The starting design is an antibody Fv that sits against the C-terminal helices and tail of its target, a bacterial tetratricopeptide repeat protein. All structures and outcomes described here are computed predictions, and none has been tested experimentally.

Target: MYFPFVKAACLLFVLTLSHTPVLLGNGEVRRLLRAEVQLKNAKVYLRTGQPEKGLMLLNRSLAANPDSPESWYTRGLANFKLERHEEACQDWKKACQMEVNWCLGEEYSKAGKFCLSNETGSLE

Starting design: VH: EVQLVESGGGLVKPGGSLKLSCAASGFNFSQYNMSWVRQTPEKRLEWVAMINSKNGKQYYPDSVKGRFTISRDNAKNTLYLQMSSLRSEDTAMYYCARNTMMLTLDYWGQGTLVTVSA VL: DIQMTQSPASQSASLGESVTITCLASQTISSRLAWYQQKPGKSPQLLIYAADDLADGVPSRFSGSGSGTKFSFKISSLQAEDFVSYYCQQYYTPYLTFGGGTKLEIK

Predicted complex (target, then binder):
Amino acid sequence: MYFPFVKAACLLFVLTLSHTPVLLGNGEVRRLLRAEVQLKNAKVYLRTGQPEKGLMLLNRSLAANPDSPESWYTRGLANFKLERHEEACQDWKKACQMEVNWCLGEEYSKAGKFCLSNETGSLE
Amino acid sequence: EVQLVESGGGLVKPGGSLKLSCAASGFNFSQYNMSWVRQTPEKRLEWVAMINSKNGKQYYPDSVKGRFTISRDNAKNTLYLQMSSLRSEDTAMYYCARNTMMLTLDYWGQGTLVTVSA
Amino acid sequence: DIQMTQSPASQSASLGESVTITCLASQTISSRLAWYQQKPGKSPQLLIYAADDLADGVPSRFSGSGSGTKFSFKISSLQAEDFVSYYCQQYYTPYLTFGGGTKLEIK
Repeated sequence: MYFPFVKAACLLFVLTLSHTPVLLGNGEVRRLLRAEVQLKNAKVYLRTGQPEKGLMLLNRSLAANPDSPESWYTRGLANFKLERHEEACQDWKKACQMEVNWCLGEEYSKAGKFCLSNETGSLE
Repeated sequence: EVQLVESGGGLVKPGGSLKLSCAASGFNFSQYNMSWVRQTPEKRLEWVAMINSKNGKQYYPDSVKGRFTISRDNAKNTLYLQMSSLRSEDTAMYYCARNTMMLTLDYWGQGTLVTVSA
Repeated sequence: DIQMTQSPASQSASLGESVTITCLASQTISSRLAWYQQKPGKSPQLLIYAADDLADGVPSRFSGSGSGTKFSFKISSLQAEDFVSYYCQQYYTPYLTFGGGTKLEIK
């Protein structure tokens, strides 16, 4: 349903945060596209009040692509909506650690009191 | 306990260079964004650099962009600030500071003084 | 770049009084505003984040309020150790900026 017609490209250039392109094979391209579709569908579930279904897709999305700060952030939203606050804070921390702009998410800013009150030096 | 200890400050002539270090302990350094903040003789605070913990992306205000470079060595728990083309207005106490996950600054070192004078 | 205008630059008060310090942002920053205390010869310490949330261990006589562009910081029942400097700081973007500071002096 969110499967755009993508040419069967054997290689995809992905710009890393180190600014070096990475050549990807067909299996990795398919895995990354699946993770993106799962993220998009999970965001719809969250907007329509179905955070359990959103969380399930986000777990799958992160298993397929753990290098997505947006997916970590969105799972934080799902866990927060399910009142799983410690898990939400850990997911939001992961996104923020990967890319600073995710430290500034609106939902994370609103939840900041209880997430920041747990910042004791991160000795775990 | 969280500790941040700056070093490398000193007297330098205009146009010169200086490299500051900040030794971090008491927390998992690799998990935190880190900043340098300076305080001028007029007691104004100015943030001058931030570096992301994982992707290493660097942020600078226009006042120092192109002249200052923030870097980190997570294996050594050390933050650096390479300063070049120094000007008299760069004279300040330079603090190493830890960003919270909301980008506030919850722990600061004691500072290292940089004086830029002919 | 987000400009923070802090007022007053200095304020005199007596022990036991209350004082209010104001910060104005050049654009909305939602509630992403922090307040710092700096004692002479020491580095700043975080007092308040998210405009009105006290950091751990901060006495309840300190409080913050505001959202959008106008923010206030209040100290009730001033104690001797409170006569130091205070700074606001926005974190709405990764490009952090501070207010010009307020020095609180005993009358």

Numbering runs sequentially along each chain rather than by an antibody scheme. Binder residues are marked VH or VL, and unmarked residues belong to the target.

CDR-H3 lies at the centre, where VH Met101, VH Met102 and VH Leu103 cover a surface running from Lys93 to Glu119. CDR-H1 and CDR-H2 gather around Gln97 and Val100, while VL Arg32 and VL Asp53 form salt bridges with Glu106 and Lys113, respectively. Each mutant is made from, and compared with, the best design so far, called the working design.

The first mutation is VL A50Y, in CDR-L2, where the alanine has no lasting contact with the target. It is predicted to be beneficial and enters the working design. The tyrosine lies against Ser109 and Lys110 and hydrogen-bonds to Glu106, and VL Asp56 now meets Ser117. A ring with a polar edge probably suits this polar helix face, which alanine is too short to reach.

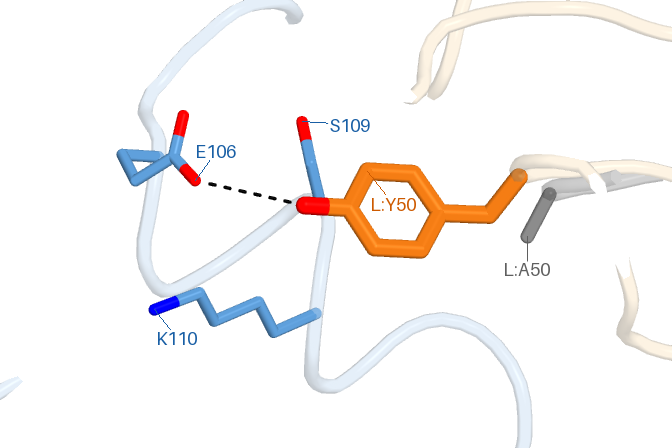
VL A50Y beside Glu106, Ser109 and Lys110, with the old side chain in gray, the new one in orange and target residues in blue. In every panel, a dashed line is a polar contact in that particular model; some don't hold up in repeat predictions, and the text doesn't count them.

VH N33Y replaces a CDR-H1 asparagine that only grazes Cys96, Val100 and Cys103. The prediction is strongly beneficial, and this mutant becomes the working design. Tyrosine settles against all of these residues and hydrogen-bonds to the backbone of Cys96 and Val100, although CDR-H2 gives up some contact with Gln97 and Val100. The likely gain comes from one side chain both covering a nonpolar patch and pairing with the backbone beside it.

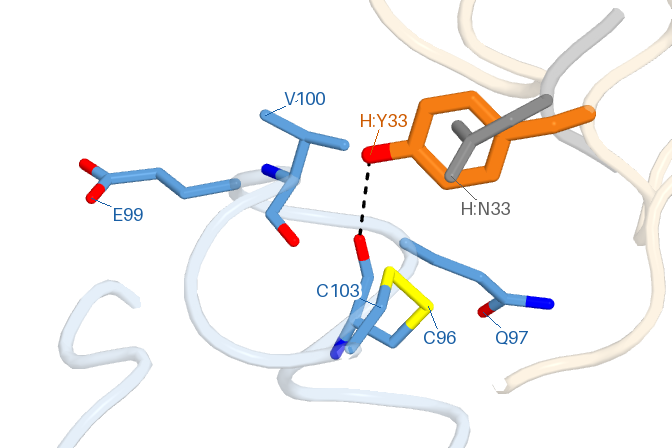
VH N33Y with Cys96, Gln97, Val100 and Cys103.

In CDR-L2, VL A55M lengthens an alanine that makes no consistent contact with the target. This is predicted to be neutral, so the alanine stays. Methionine finds no steady partner either, which presumably explains the lack of effect.

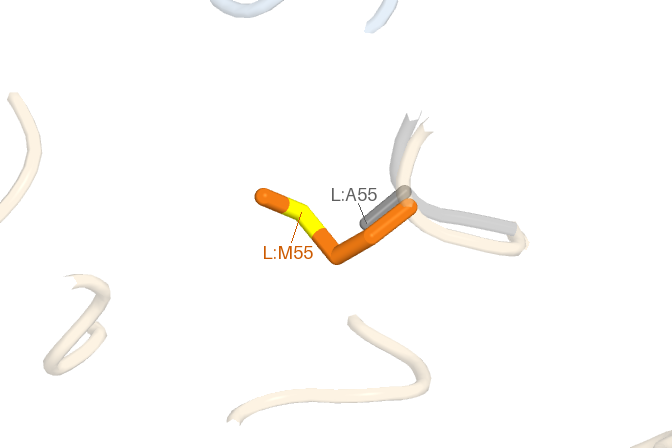
VL A55M, with no target residue near enough to be drawn.

VH Y32F removes the hydroxyl from a CDR-H1 tyrosine that now just brushes Glu119 and Leu123. The mutation is predicted to be harmless, but offers no gain and is not kept. Phenylalanine rests against Glu119, while VL Asp56 loses Ser117. The hydroxyl appears to contribute little here.

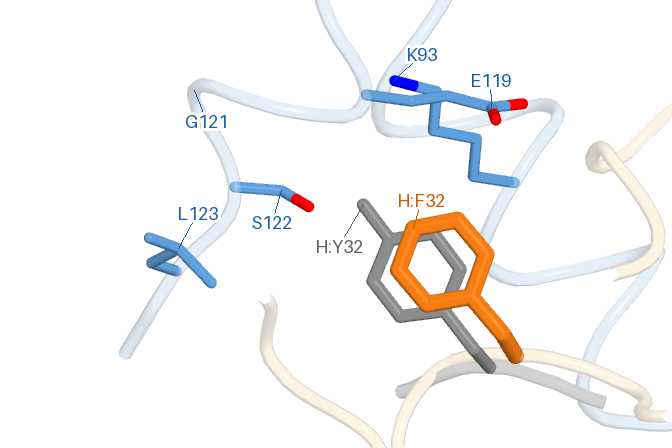
VH Y32F among Lys93, Glu119, Ser122 and Leu123.

VH Y33E puts an acid in place of the tyrosine that covers Cys96, Val100 and Cys103. It is predicted to be severely deleterious, and the working design keeps its tyrosine. Glutamate touches only Val100 and makes none of the tyrosine's backbone hydrogen bonds, a loss that new bonds from CDR-H2 to Cys96 and Gln97 do not offset. A carboxylate cannot donate a hydrogen bond and is costly to bury, so it is probably a poor match for this patch.

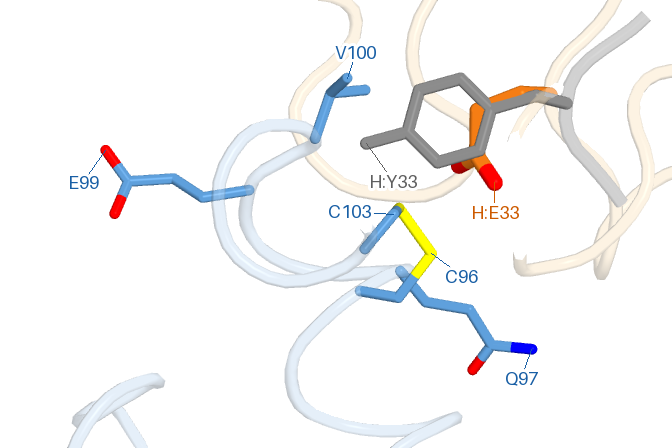
VH Y33E with Cys96, Glu99, Val100 and Cys103.

VH M50I, in CDR-H2, exchanges a methionine in glancing contact with Val100 for a branched side chain. The predicted effect is neutral, and the mutant is set aside. Isoleucine has no regular contact with the target, and elsewhere VH Met101 eases away from Tyr108 and VL Arg32 from Leu104. The methionine's light touch seems dispensable.

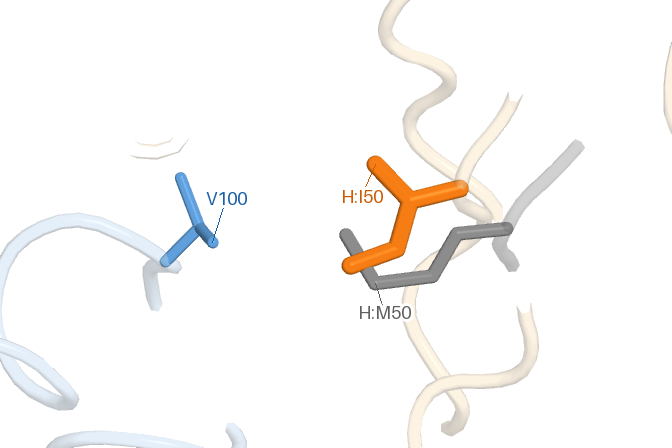
VH M50I next to Val100.

VL Y50H changes the ring that lies along Ser109 and Lys110 and bonds to Glu106. Histidine is predicted to be harmless but no better, so tyrosine remains. The new ring still meets Ser109 and Lys110, and it hydrogen-bonds to Ser109 instead of Glu106. Either polar ring can apparently serve this surface.

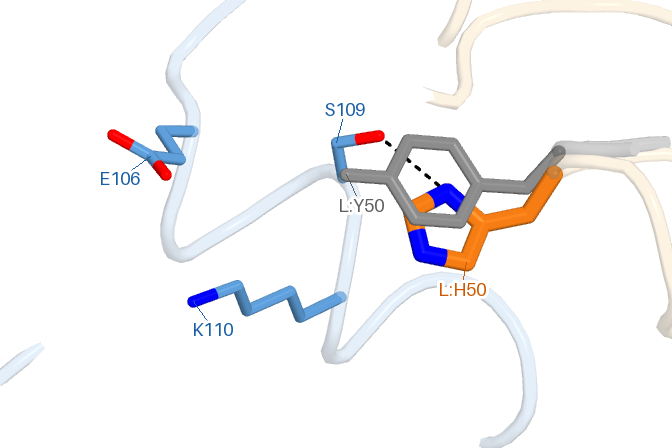
VL Y50H beside Glu106, Ser109 and Lys110.

VH Y33L offers an aliphatic replacement for the tyrosine spanning Cys96, Val100 and Cys103. This mutation is predicted to be very harmful and is discarded. Leucine still touches Cys96 and Val100, but loses Cys103 and the backbone hydrogen bonds. Taken with asparagine and glutamate, this suggests that neither polarity nor hydrophobicity is enough alone, although these mutants do not separate the value of tyrosine's ring from that of its hydroxyl.

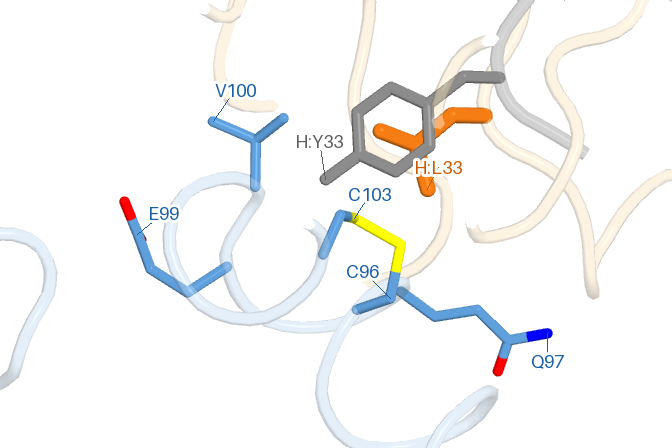
VH Y33L with Cys96, Val100 and Cys103.

Within CDR-H3, VH T100Y enlarges a threonine that leans on Leu116. The prediction is deleterious, and threonine is retained. Tyrosine reaches Cys115, Leu116 and Glu119, with hydrogen bonds to the backbone of Cys115 and Leu116. However, VH Met101 loses Lys93, VH Met102 loses Tyr108 and VH Lys54 loses Gln97. The bulky ring may win its own contacts by displacing more useful ones nearby.

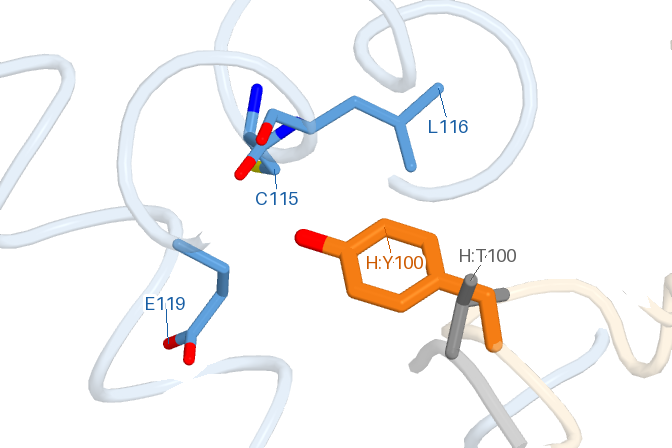
VH T100Y near Cys115, Leu116 and Glu119.

VH D106G removes a CDR-H3 aspartate side chain lying close to Glu119. It is predicted to be helpful and is carried forward. Glycine itself only skims Glu119, Thr120 and Gly121, but VH Thr100 and VH Tyr107 now meet Glu119, and VH Tyr107 also reaches Gly121. Some contact with Tyr108, Lys113 and Ser117 is lost. Relieving the repulsion between negative charges probably lets the target's tail draw closer, though glycine's small size and flexibility could also contribute.

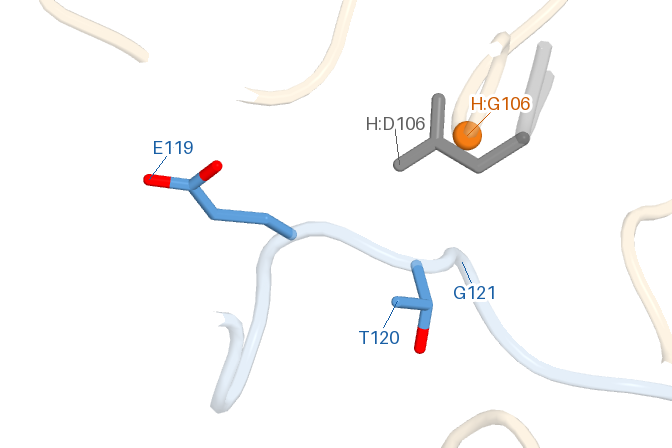
VH D106G alongside Glu119, Thr120 and Gly121.

VH M102L alters the CDR-H3 methionine nestled among Tyr108, Ser109, Gly112 and Leu116. Leucine is predicted to be harmful, leaving the working design unchanged. It loses Gly112 while holding the other contacts, and VH Met101 lets go of Cys96 and Gln97, even as the loop gains hydrogen bonds to the tail. A glycine leaves a hollow in a helix surface, and slender methionine may enter it more easily than branched leucine.

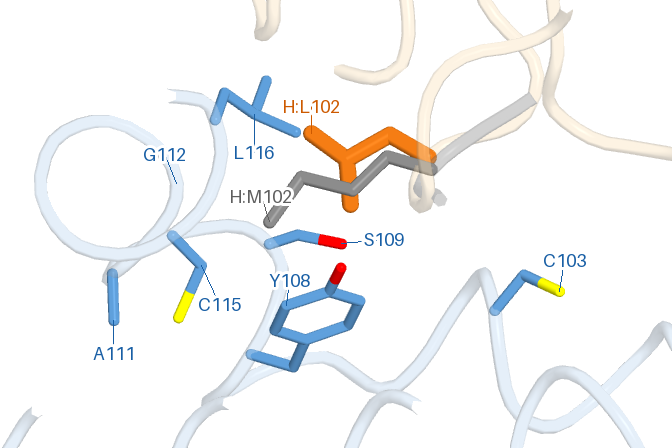
VH M102L among Tyr108, Ser109, Gly112 and Leu116.

VL A55L revisits the CDR-L2 alanine, which in the current working design touches Thr120. The outcome is predicted to be deleterious, so alanine is kept. Leucine also touches Thr120, but VL Leu46 loses that residue and VL Tyr49 loses its hydrogen bond to the Gly112 backbone. Methionine is tolerated when this position is clear of the target, whereas extra bulk may cause crowding now that the tail lies against it.

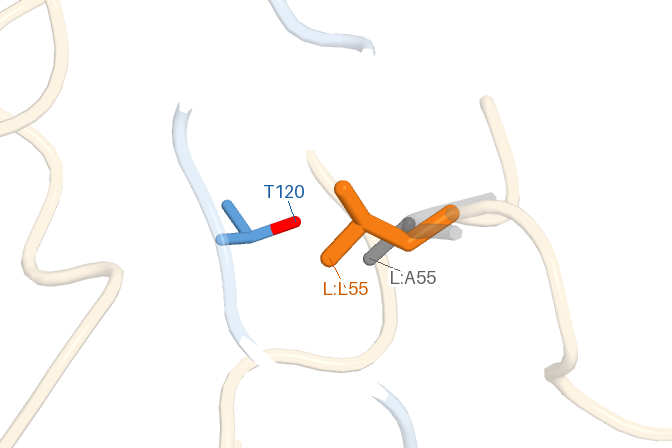
VL A55L next to Thr120.

In CDR-H2, VH N55L replaces an asparagine that has only faint contact with Met98. The mutation is predicted to be harmful and is dropped. Leucine engages Met98 no more firmly, and VH Lys54 ends up near the similarly charged Lys94. That repulsion may matter, but the contacts of the mutated residue do not explain the result.

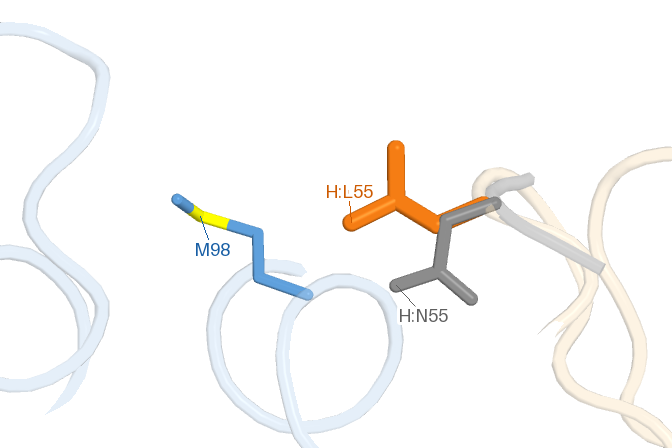
VH N55L next to Met98.

VL Y50F takes the hydroxyl off the tyrosine that still rests on Ser109 and Lys110, though it no longer bonds to Glu106. This is predicted to be deleterious, and tyrosine stays. Phenylalanine holds only Ser109, while VH Met101 loses Cys96 and Gln97 and VH Met102 loses Ser109. Since histidine is tolerated in an earlier working design, a polar group on the ring seems to matter, even though no lost hydrogen bond accounts for it.

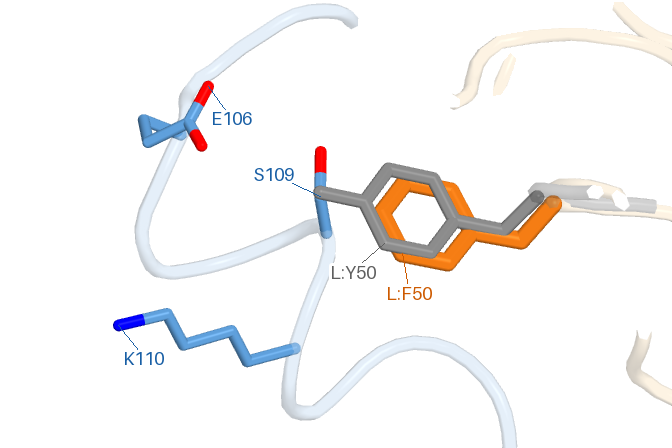
VL Y50F beside Glu106, Ser109 and Lys110.

VH M50L substitutes leucine for the CDR-H2 methionine at the fringe of Val100. The prediction is neutral, and the working design stands. Leucine is just as loosely engaged, and among other shifts VL Ser30 gains a hydrogen bond to Glu106 as VL Arg32 loses its bond to Ser109. Together with isoleucine, this points to a position that accepts various nonpolar side chains of similar size.

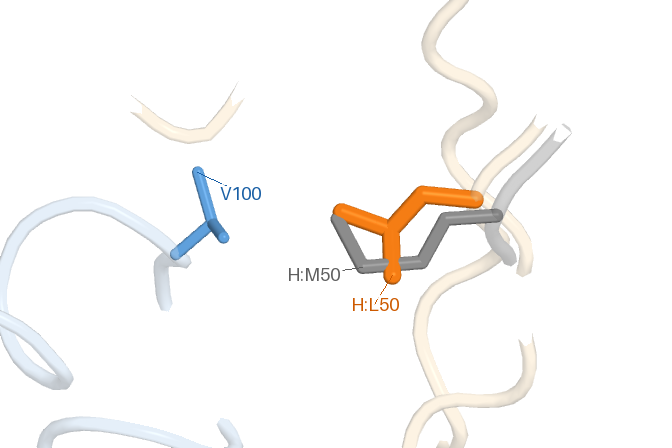
VH M50L next to Val100.

The best design overall combines VL A50Y, VH N33Y and VH D106G, which together are predicted to be strongly beneficial relative to the start. Its interface is modelled with confidence.

Final design: VH: EVQLVESGGGLVKPGGSLKLSCAASGFNFSQYYMSWVRQTPEKRLEWVAMINSKNGKQYYPDSVKGRFTISRDNAKNTLYLQMSSLRSEDTAMYYCARNTMMLTLGYWGQGTLVTVSA VL: DIQMTQSPASQSASLGESVTITCLASQTISSRLAWYQQKPGKSPQLLIYYADDLADGVPSRFSGSGSGTKFSFKISSLQAEDFVSYYCQQYYTPYLTFGGGTKLEIK

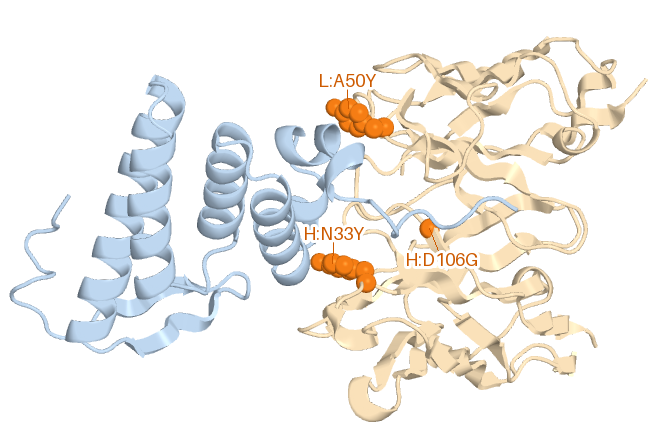
The final complex, with the target in pale blue, the binder in pale orange and the side chains that differ from the start as orange spheres.

The predictions favor a binder that covers the nonpolar patch at Cys96, Val100 and Cys103 while hydrogen-bonding to its backbone, a job that VH Tyr33 does far better than asparagine, glutamate or leucine. Beside it, hydrophobic VH Met101, VH Met102 and VH Leu103 carry the centre of the interface, with methionine preferred to leucine over Gly112. The polar face at Ser109 and Lys110 favors a ring with a polar group at VL position 50, next to the salt bridge between VL Arg32 and Glu106.

Along the tail, the predictions favor glycine over an acid at VH position 106, near Glu119, and a small residue at VL position 55, where CDR-L2 and the VL framework receive the stretch from Asn118 to Glu124. They disfavor tyrosine's bulk at VH position 100 and leucine at VH position 55, and are indifferent to the conservative mutations tried at VH positions 32 and 50. Added bulk is favored where it reaches uncovered target surface while leaving the central CDR-H3 contacts in place.